Variants of a nanobody designed against SpoIIID

The starting design is a 122-residue nanobody modelled with all three complementarity-determining regions (CDRs) against a largely helical surface of SpoIIID, a sporulation transcriptional regulator from Clostridia. All structures and binding effects described here are computed, and none is measured.

Target sequence: MYAYIEERVLSLAEYIIEHESTVRAAAREFGISKSTVHQDMQTRLRQLDPMLAKEVRAILNKNKEERHIRGGMATYRKYKGEDHI

Starting design: QVQLVESGGGLVQPGGSLRLSCAASGRISVSDYLYAMAWFRQAPGQGLEAVATISGRRGRTYYADSVKGRFTISRDNSKNTLYLQMNSLRAEDTAVYYCAAIALRNGDRDYWGQGTLVTVSS

Folding the sequences together gives this model.
Amino acid sequence: MYAYIEERVLSLAEYIIEHESTVRAAAREFGISKSTVHQDMQTRLRQLDPMLAKEVRAILNKNKEERHIRGGMATYRKYKGEDHI
Amino acid sequence: QVQLVESGGGLVQPGGSLRLSCAASGRISVSDYLYAMAWFRQAPGQGLEAVATISGRRGRTYYADSVKGRFTISRDNSKNTLYLQMNSLRAEDTAVYYCAAIALRNGDRDYWGQGTLVTVSS
């Protein structure tokens, strides 16, 4: 049902791995909040691809550039359209 | 601007094979991590069904259960073209097939092709 969210999670993980990205940089690139990146990488990715989650965790721990989220400034929007057809 | 143009549809017998192509032009690369390239289909009187996706630079793929093992999504980055190889076709695969670039960046729009008809019939 939520193929869009799964695709975002996996693409976000690939971006972080390829660029050795921080949470902040990944959030900026995908137009989502840092909180959403954390949720995607810590919760959703583990369920989708545990091996990939391990790789992402190693990169994010090494960078140690995570910051507290300053509130829900970014609004996540579910992809409109055909996922309800 | 961005265009997606499908081709390769037609009439085929059950058990046959067909290969769909989707030429992408404009600012969309079929290997862009900010888009999931996808094939969707819509049978007469039915809703739209996601068939397969390919995304990321490594070409991560996903398939609907109804086509897994029979269909293969692929791309040729040098031609900026997406493909769907359809084998062991069944009457139930009869549909209009759409190529799509589904935005993964919040705020970007999706792009769709015009569709190509696949008919599986004796």
């Amino acid at each position: 049902m939520y193929a869009y969210i799964e695709e975002r999670v996996l693409s976000l993980a690939e971006y972080i791995i390829e660029h050795e990205s921080t949470v902040r940089a990944a959030a900026r690139e995908f137009g989502i909040s840092k909180s959403t990146v954390h949720q995607d990488m810590q919760t959703r990715l583990r369920q989708l691809d545990p091996m990939l989650a391990k790789e992402v965790r190693a990169i994010l721990n090494k960078n140690k550039e995570e910051r507290h989220i300053r509130g829900g400034m970014a609004t996540y929007r579910k992809y409109k359209g055909e996922d309800h057809i | 601007q961005v265009q997606l143009v499908e081709s390769g549809g037609g009439l085929v017998q059950p058990g046959g094979s067909l290969r769909l192509s989707c030429a992408a032009s404009g600012r969309i690369s079929v290997s862009d991590y900010l888009y999931a390239m996808a094939w969707f289909r819509q049978a007469p009187g039915q809703g739209l069904e996601a068939v397969a996706t390919i995304s990321g630079r490594r070409g991560r793929t996903y398939y609907a259960d109804s086509v897994k093992g029979r269909f293969t999504i692929s791309r040729d980055n040098s031609k900026n073209t997406l493909y769907l190889q359809m084998n062991s076709l069944r009457a139930e695969d009869t549909a209009v097939y759409y190529c799509a670039a589904i935005a993964l960046r919040n705020g970007d729009r999706d792009y769709w092709g015009q569709g190509t008809l696949v008919t599986v019939s004796s």

Numbering is sequential along each chain. In the binder's CDR1, Tyr33 lies against target Tyr15 and Phe30, and Leu34 against Glu29 and Phe30. CDR2 faces an acidic stretch of helix: Thr53 and Ser55 hydrogen-bond to target Glu7, the backbones of Arg57 and Arg58 bond to target Glu14, and Arg60 reaches both glutamates. In CDR3, Leu104 meets target Tyr4 and Glu7, while Arg105 and Asn106 engage the target from Glu29 to Gly31. This design is the initial running best.

The first variant combines I102M and D110Y, at CDR3 positions with no steady target contact. The pair is predicted to render the binder neither more nor less potent at binding the target, and is not kept. Binder Met102 now rests on target Tyr4 and Glu7, and binder Asp108 on Tyr4, but the binder loses its Thr53 bond to Glu7 and its Asn106 contacts with Gly31. The gains and losses may cancel.

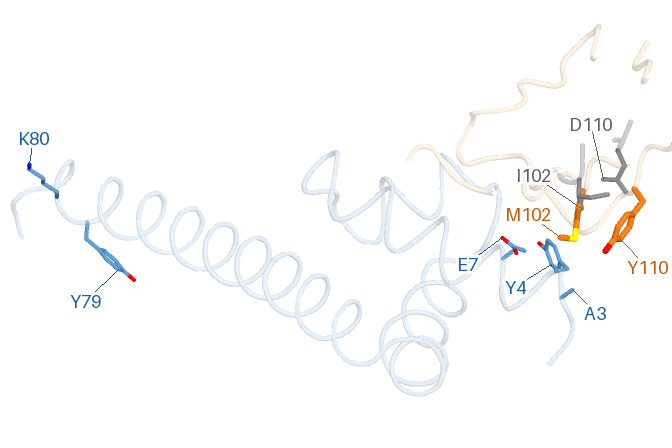
I102M and D110Y are shown with target Tyr4, Glu7, Tyr79 and Lys80, with old side chains gray, new ones orange and target residues blue. The close-ups each come from a single predicted structure, whose polar contacts are dashed; a bond that most other predictions lack is treated as absent in the text.

R60N comes with D110I. Binder Arg60 forms salt bridges with target Glu7 and Glu14, lies against Leu10 and hydrogen-bonds to Ser11, whereas Asp110 has no steady partner. Predicted affinity following these changes turns out much lower. The variant cannot be placed reliably on the target. A short, neutral asparagine probably cannot span the two glutamates, although D110I may contribute.

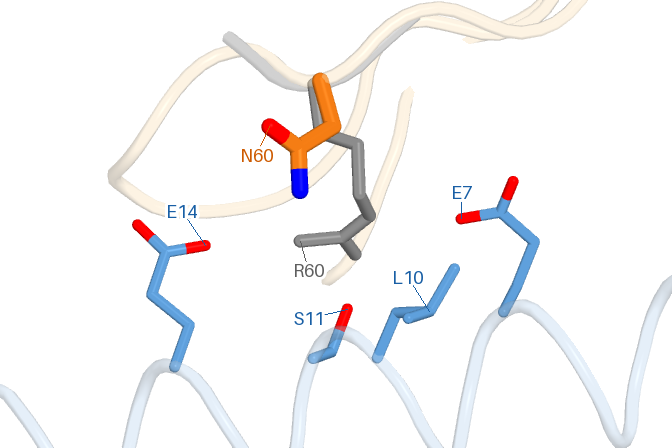
R60N is overlaid on the earlier design's pose, with target Glu7, Leu10, Ser11 and Glu14.

N106D alters a CDR3 asparagine that hydrogen-bonds to the backbone of target Phe30 and Gly31. Given this change, the binder is expected to bind the target worse. No dependable pose emerges. Aspartate is similar in shape, so the likely cost is the missing amide donor or a negative charge brought toward an acidic site.

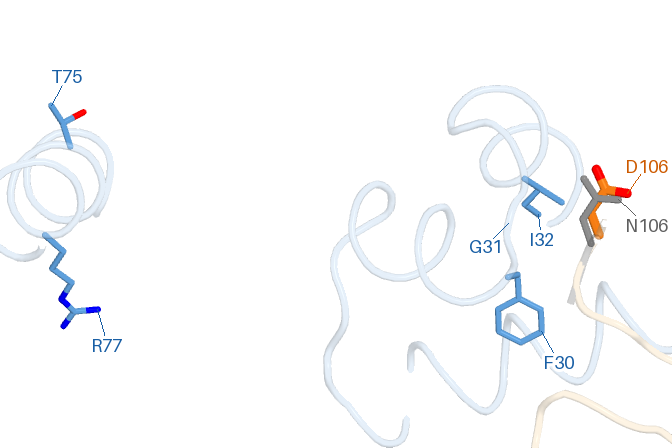
N106D is shown with target Phe30, Gly31 and Ile32.

L34S and N106G shorten two binder residues, the leucine touching target Glu29 and Phe30 and the asparagine bonded to Phe30 and Gly31. With both in place, computed binding is far weaker than for the running best. The binder's placement is uncertain. Two neighbouring holds on the target may loosen at once, but their effects cannot be separated.

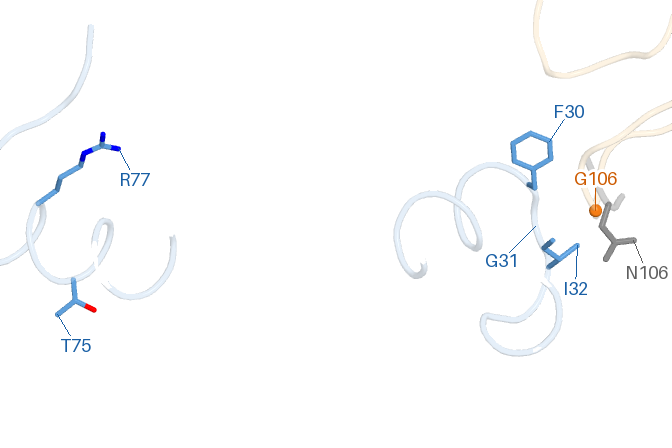
N106G is shown with target Phe30, Gly31 and Ile32.

G56L enlarges a CDR2 glycine that grazes target Glu14, and is paired with N106D beside target Phe30 and Gly31. Together they render the binder far less potent in the prediction. No reliable contacts can be assigned. The loss exceeds that from N106D alone, suggesting that leucine adds a penalty, perhaps by crowding the loop.

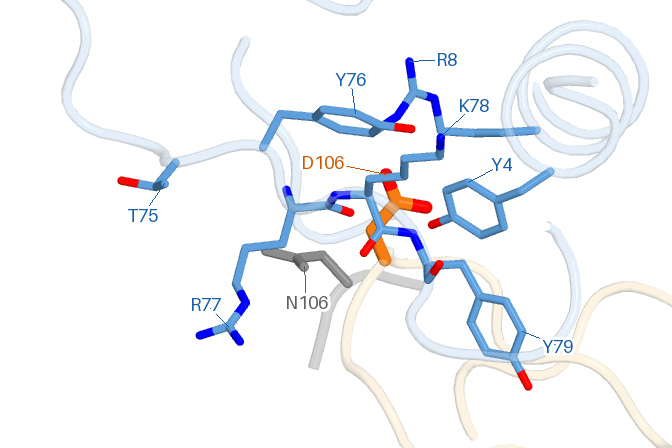
N106D is overlaid on the earlier design's pose, with target Tyr4, Arg8 and Thr75 to Tyr79.

G56T changes only that glycine at the edge of target Glu14. Computed affinity following the change turns out much lower. The pose is unresolved, but the result suggests that CDR2 needs either the small size of glycine or its backbone freedom to fit against the helix.

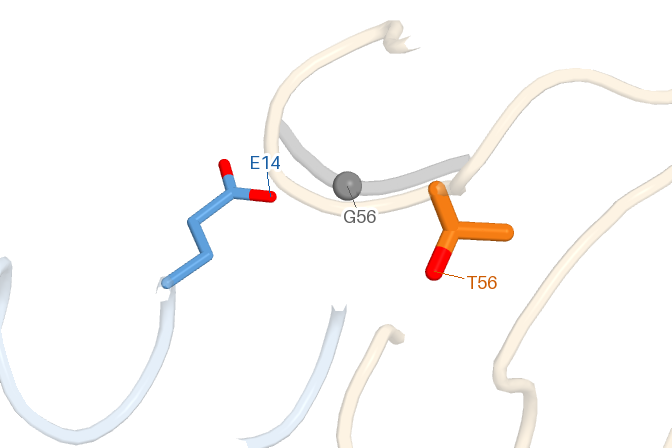
G56T is overlaid on the earlier design's pose, with target Glu14.

R60L replaces the binder arginine that bridges target Glu7 and Glu14 and contacts Leu10 and Ser11. If the binder is given this change, it is predicted to bind worse. There is no trustworthy pose to inspect. Leucine could in principle keep a nonpolar contact with target Leu10, but it forms no salt bridges, which points to charge pairing as an important role of Arg60.

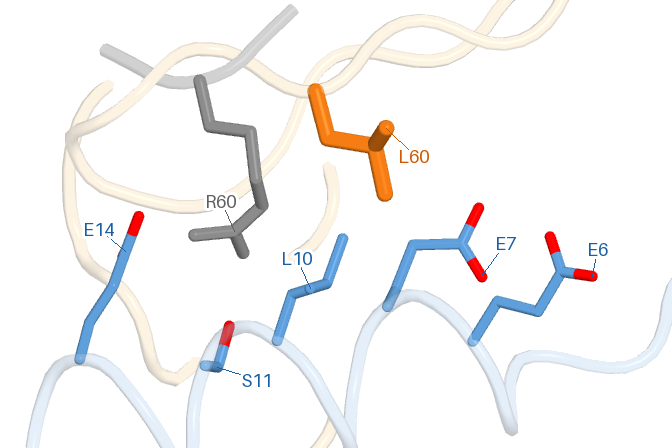
R60L is shown with target Glu7, Leu10, Ser11 and Glu14.

R109V and D110N remove adjacent charges from CDR3, neither in steady contact with the target. With these in place, modelled binding is stronger than for the running best, and both are carried forward. The new residues also lack steady contacts, but the pose shifts. Binder Tyr33 gains a hydrogen bond to target Glu18, and target Arg8 now meets binder Leu104 and the backbone of Arg105. The binder gives up contacts from Thr53 to Glu7, Leu104 to Tyr4 and Arg105 to Glu29. The benefit is probably indirect, through the shape of CDR3, and cannot be assigned to either change alone.

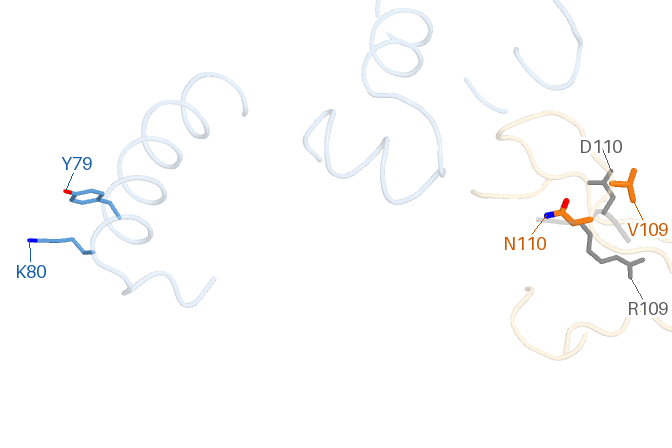
R109V and D110N are shown with target Tyr79 and Lys80.

Y33L and L104T alter CDR1 and CDR3. In the running best, binder Tyr33 lies against target Glu14, Tyr15 and Phe30, hydrogen-bonds to Glu18 and bonds through its backbone to Ser11, while binder Leu104 rests on target Glu7 and Arg8. The changes are predicted to render the binder much less potent. No convincing placement is found. Both replacements are smaller, so lost packing at either site is plausible.

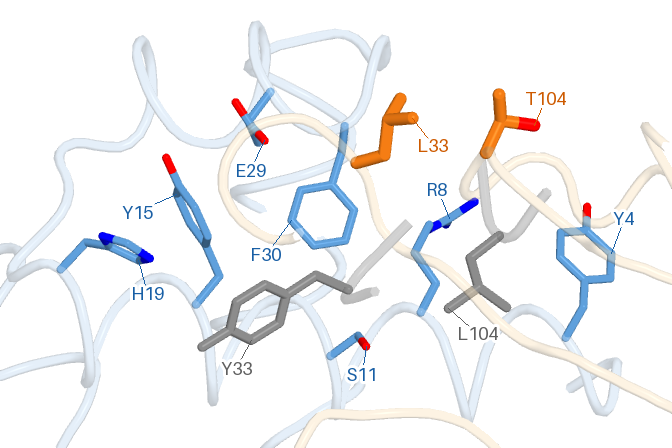
Y33L and L104T are overlaid on the earlier design's pose, with target Tyr4, Arg8, Tyr15 and Phe30.

L34A trims the CDR1 leucine that touches target Glu29 and Phe30. Predicted affinity following this change turns out higher, and the variant becomes the running best. Binder Ala34 keeps the Phe30 contact, and binder Asp32 comes near target Glu29, a like-charge approach that is apparently tolerated. These contacts do not explain the gain, though a methyl group may let the loop settle more easily. The earlier loss with L34S and N106G therefore need not reflect small size at position 34.

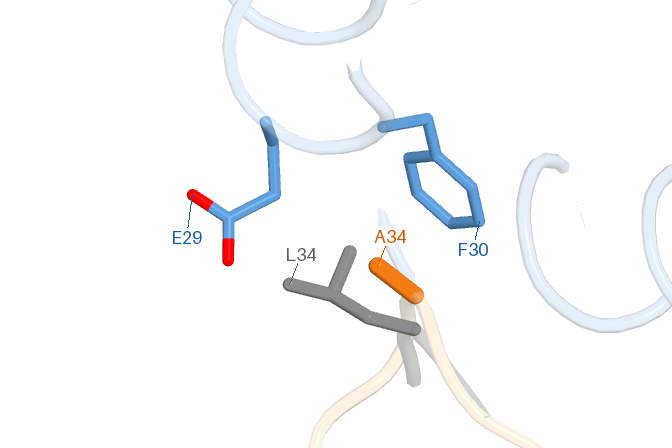
L34A is shown with target Glu29 and Phe30.

Y33N is combined with R58Y. Binder Tyr33 now touches target His19 as well as its earlier partners, while binder Arg58 only brushes target Glu14. Given these changes, the binder is expected to bind far worse. Asn33 contacts target Glu29 and Phe30, with a hydrogen bond to the former, and Tyr58 lies on target Glu14 and Glu18. CDR3 gains contacts with target Arg8 and Ile32, and binder Asp32 is no longer near Glu29, but binder Arg57 loses its backbone bond to Glu14. The gains seemingly cannot replace that bond and the broad contact of Tyr33.

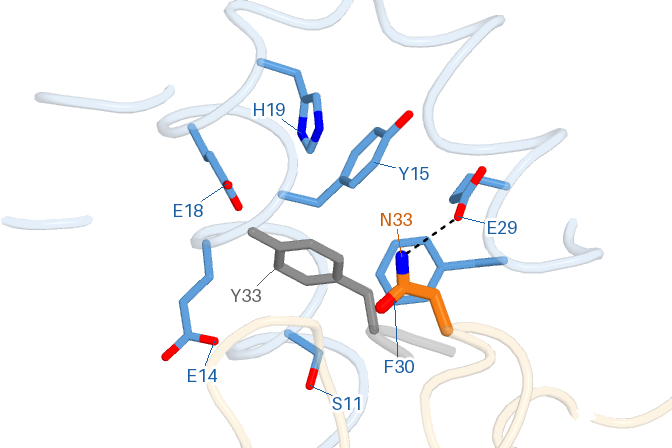
Y33N is shown with target Tyr15, Glu18, His19, Glu29 and Phe30.

L104Y and N106D both fall in CDR3, where Leu104 rests on target Glu7 and Arg8 and Asn106 now only skims target Tyr4. With the pair in place, predicted binding is far weaker than for the running best. The pose is undetermined. Tyrosine may be too bulky here, but N106D was already unfavorable in the starting design and may share the cost.

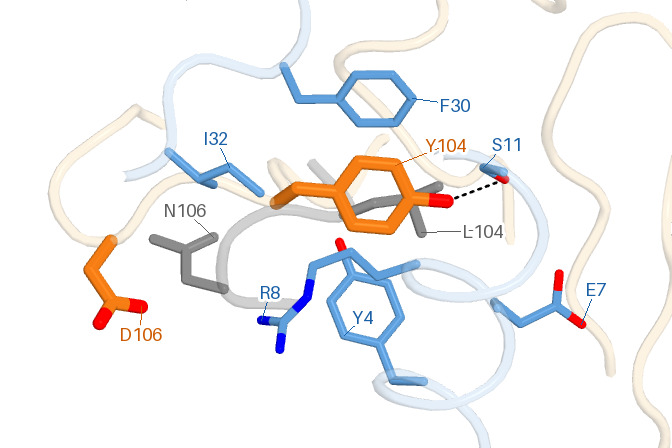
L104Y and N106D are shown with target Tyr4, Glu7, Arg8 and Phe30.

Y33K and R60Y replace the binder ring lying against target Tyr15, His19 and Phe30 and the arginine paired with target Glu7 and Glu14. They render the binder much less potent in the model, with no reliable pose. The variant still offers a positive charge and an aromatic ring, so the loss suggests that where these groups sit matters.

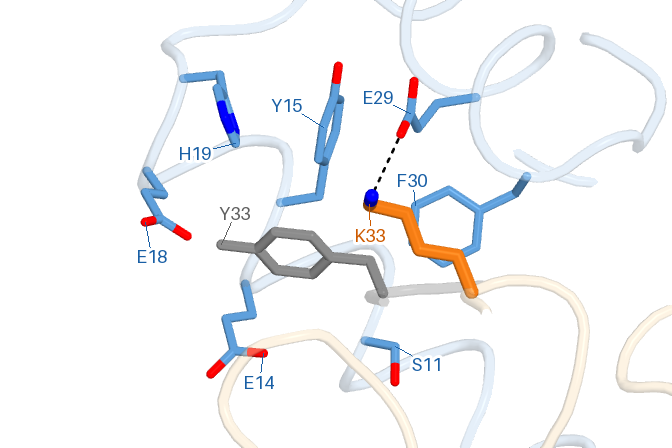
Y33K is shown with target Glu14, Tyr15, Glu18, His19 and Phe30.

A34Y and S55R enlarge two small binder residues: Ala34 touches target Phe30, and Ser55 touches and hydrogen-bonds to target Glu7. Computed affinity following the changes turns out much lower. The new contacts cannot be established. Although arginine complements glutamate in charge, one or both positions probably lack room for a large side chain.

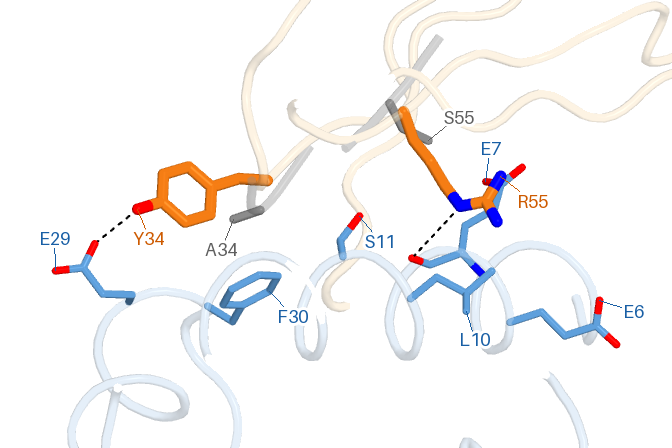
A34Y and S55R are shown with target Glu7, Leu10, Glu29 and Phe30.

G56D puts an acid in place of the binder glycine that lightly contacts target Glu7, Ser11 and Glu14. If given this change, the binder is predicted to bind far worse. Asp56 touches and hydrogen-bonds to target Ser11, but sits near Glu14, which loses its bond to the backbone of binder Arg57. Repulsion likely contributes, yet neutral threonine also fared poorly, so the broader problem may be having a side chain here at all.

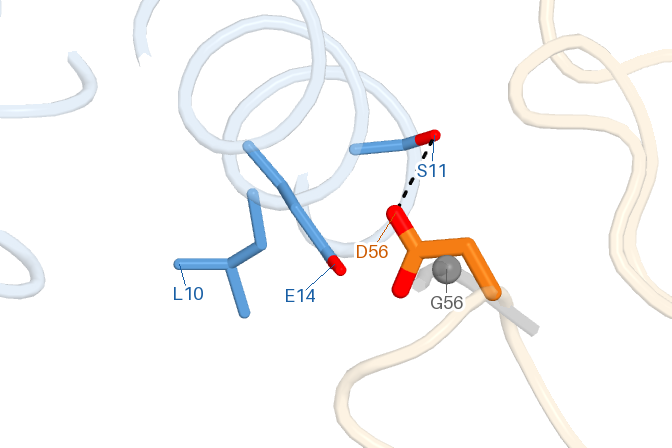
G56D is shown with target Leu10, Ser11 and Glu14.

I28F and S55G change a CDR1 isoleucine without steady target contact and the CDR2 serine bonded to target Glu7. With both in place, modelled binding is stronger than for the running best, and they are carried forward. Binder Phe28 has no steady partner, and Gly55 only grazes Glu7. However, the backbones of binder Gly56 and Leu104 gain hydrogen bonds to target Glu7 and Arg8, respectively. Removing the serine side chain may let the glutamate reach the loop backbone, though an indirect effect of Phe28 cannot be excluded.

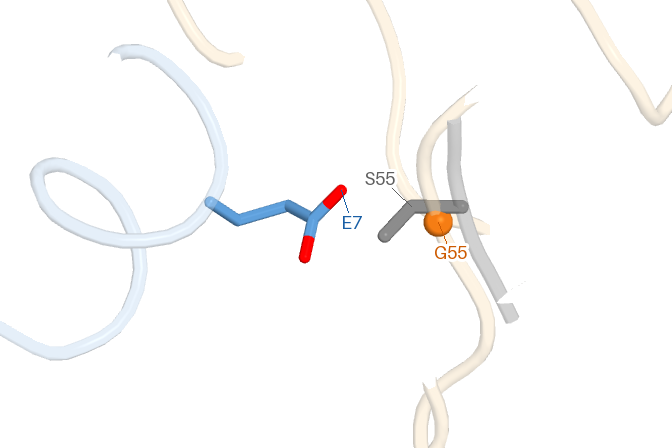
S55G is shown with target Glu7.

Y33G and G107Y remove the CDR1 ring that contacts target Glu14, Tyr15, Glu18, His19 and Phe30, and add one at a CDR3 glycine just reaching target Tyr4. The pair is predicted to render the binder far less potent. No dependable pose results. Loss of Tyr33 is a likely cause, since every variant lacking it fares much worse, although each also carries a second change.

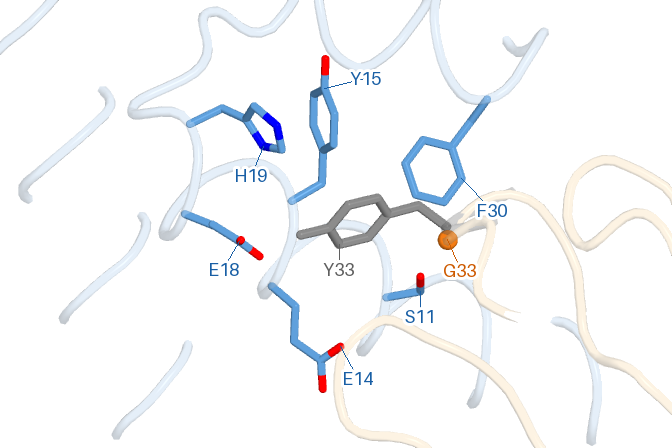
Y33G is overlaid on the earlier design's pose, with target Glu14, Tyr15, Glu18, His19 and Phe30.

The best design overall carries I28F, L34A, S55G, R109V and D110N. It is predicted to bind far better than the starting design, and its interface is modelled with confidence.

Final design: QVQLVESGGGLVQPGGSLRLSCAASGRFSVSDYAYAMAWFRQAPGQGLEAVATIGGRRGRTYYADSVKGRFTISRDNSKNTLYLQMNSLRAEDTAVYYCAAIALRNGDVNYWGQGTLVTVSS

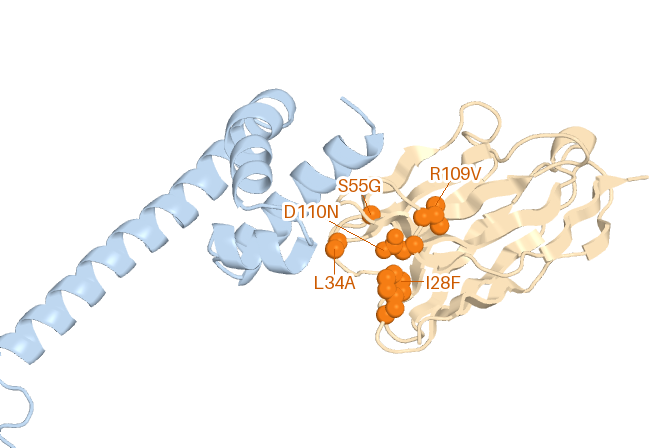
The whole final complex is shown with the target pale blue, the binder pale orange and side chains that differ from the start as orange spheres.

Against this surface of SpoIIID, the predictions favor a few large binder side chains with small neighbours. They favor tyrosine at position 33, covering target Glu14, Tyr15, His19 and Phe30 and bonding to Glu18, and arginine at 60, pairing with target Glu7 and Glu14 beside Leu10. Leucine appears to suit position 104, against target Tyr4, Glu7 and Arg8, although the evidence for 33 and 104 comes only from paired changes. Alanine is preferred at 34, beside target Phe30. Glycine at 56, and possibly at 55, seems to let the CDR2 backbone bond to the target glutamates, and valine and asparagine are favored together at 109 and 110, outside the interface. The predictions argue against replacing binder Tyr33, Arg60 or Gly56, against aspartate at 106 and, less certainly, against bulky replacements at 34, 55 and 104.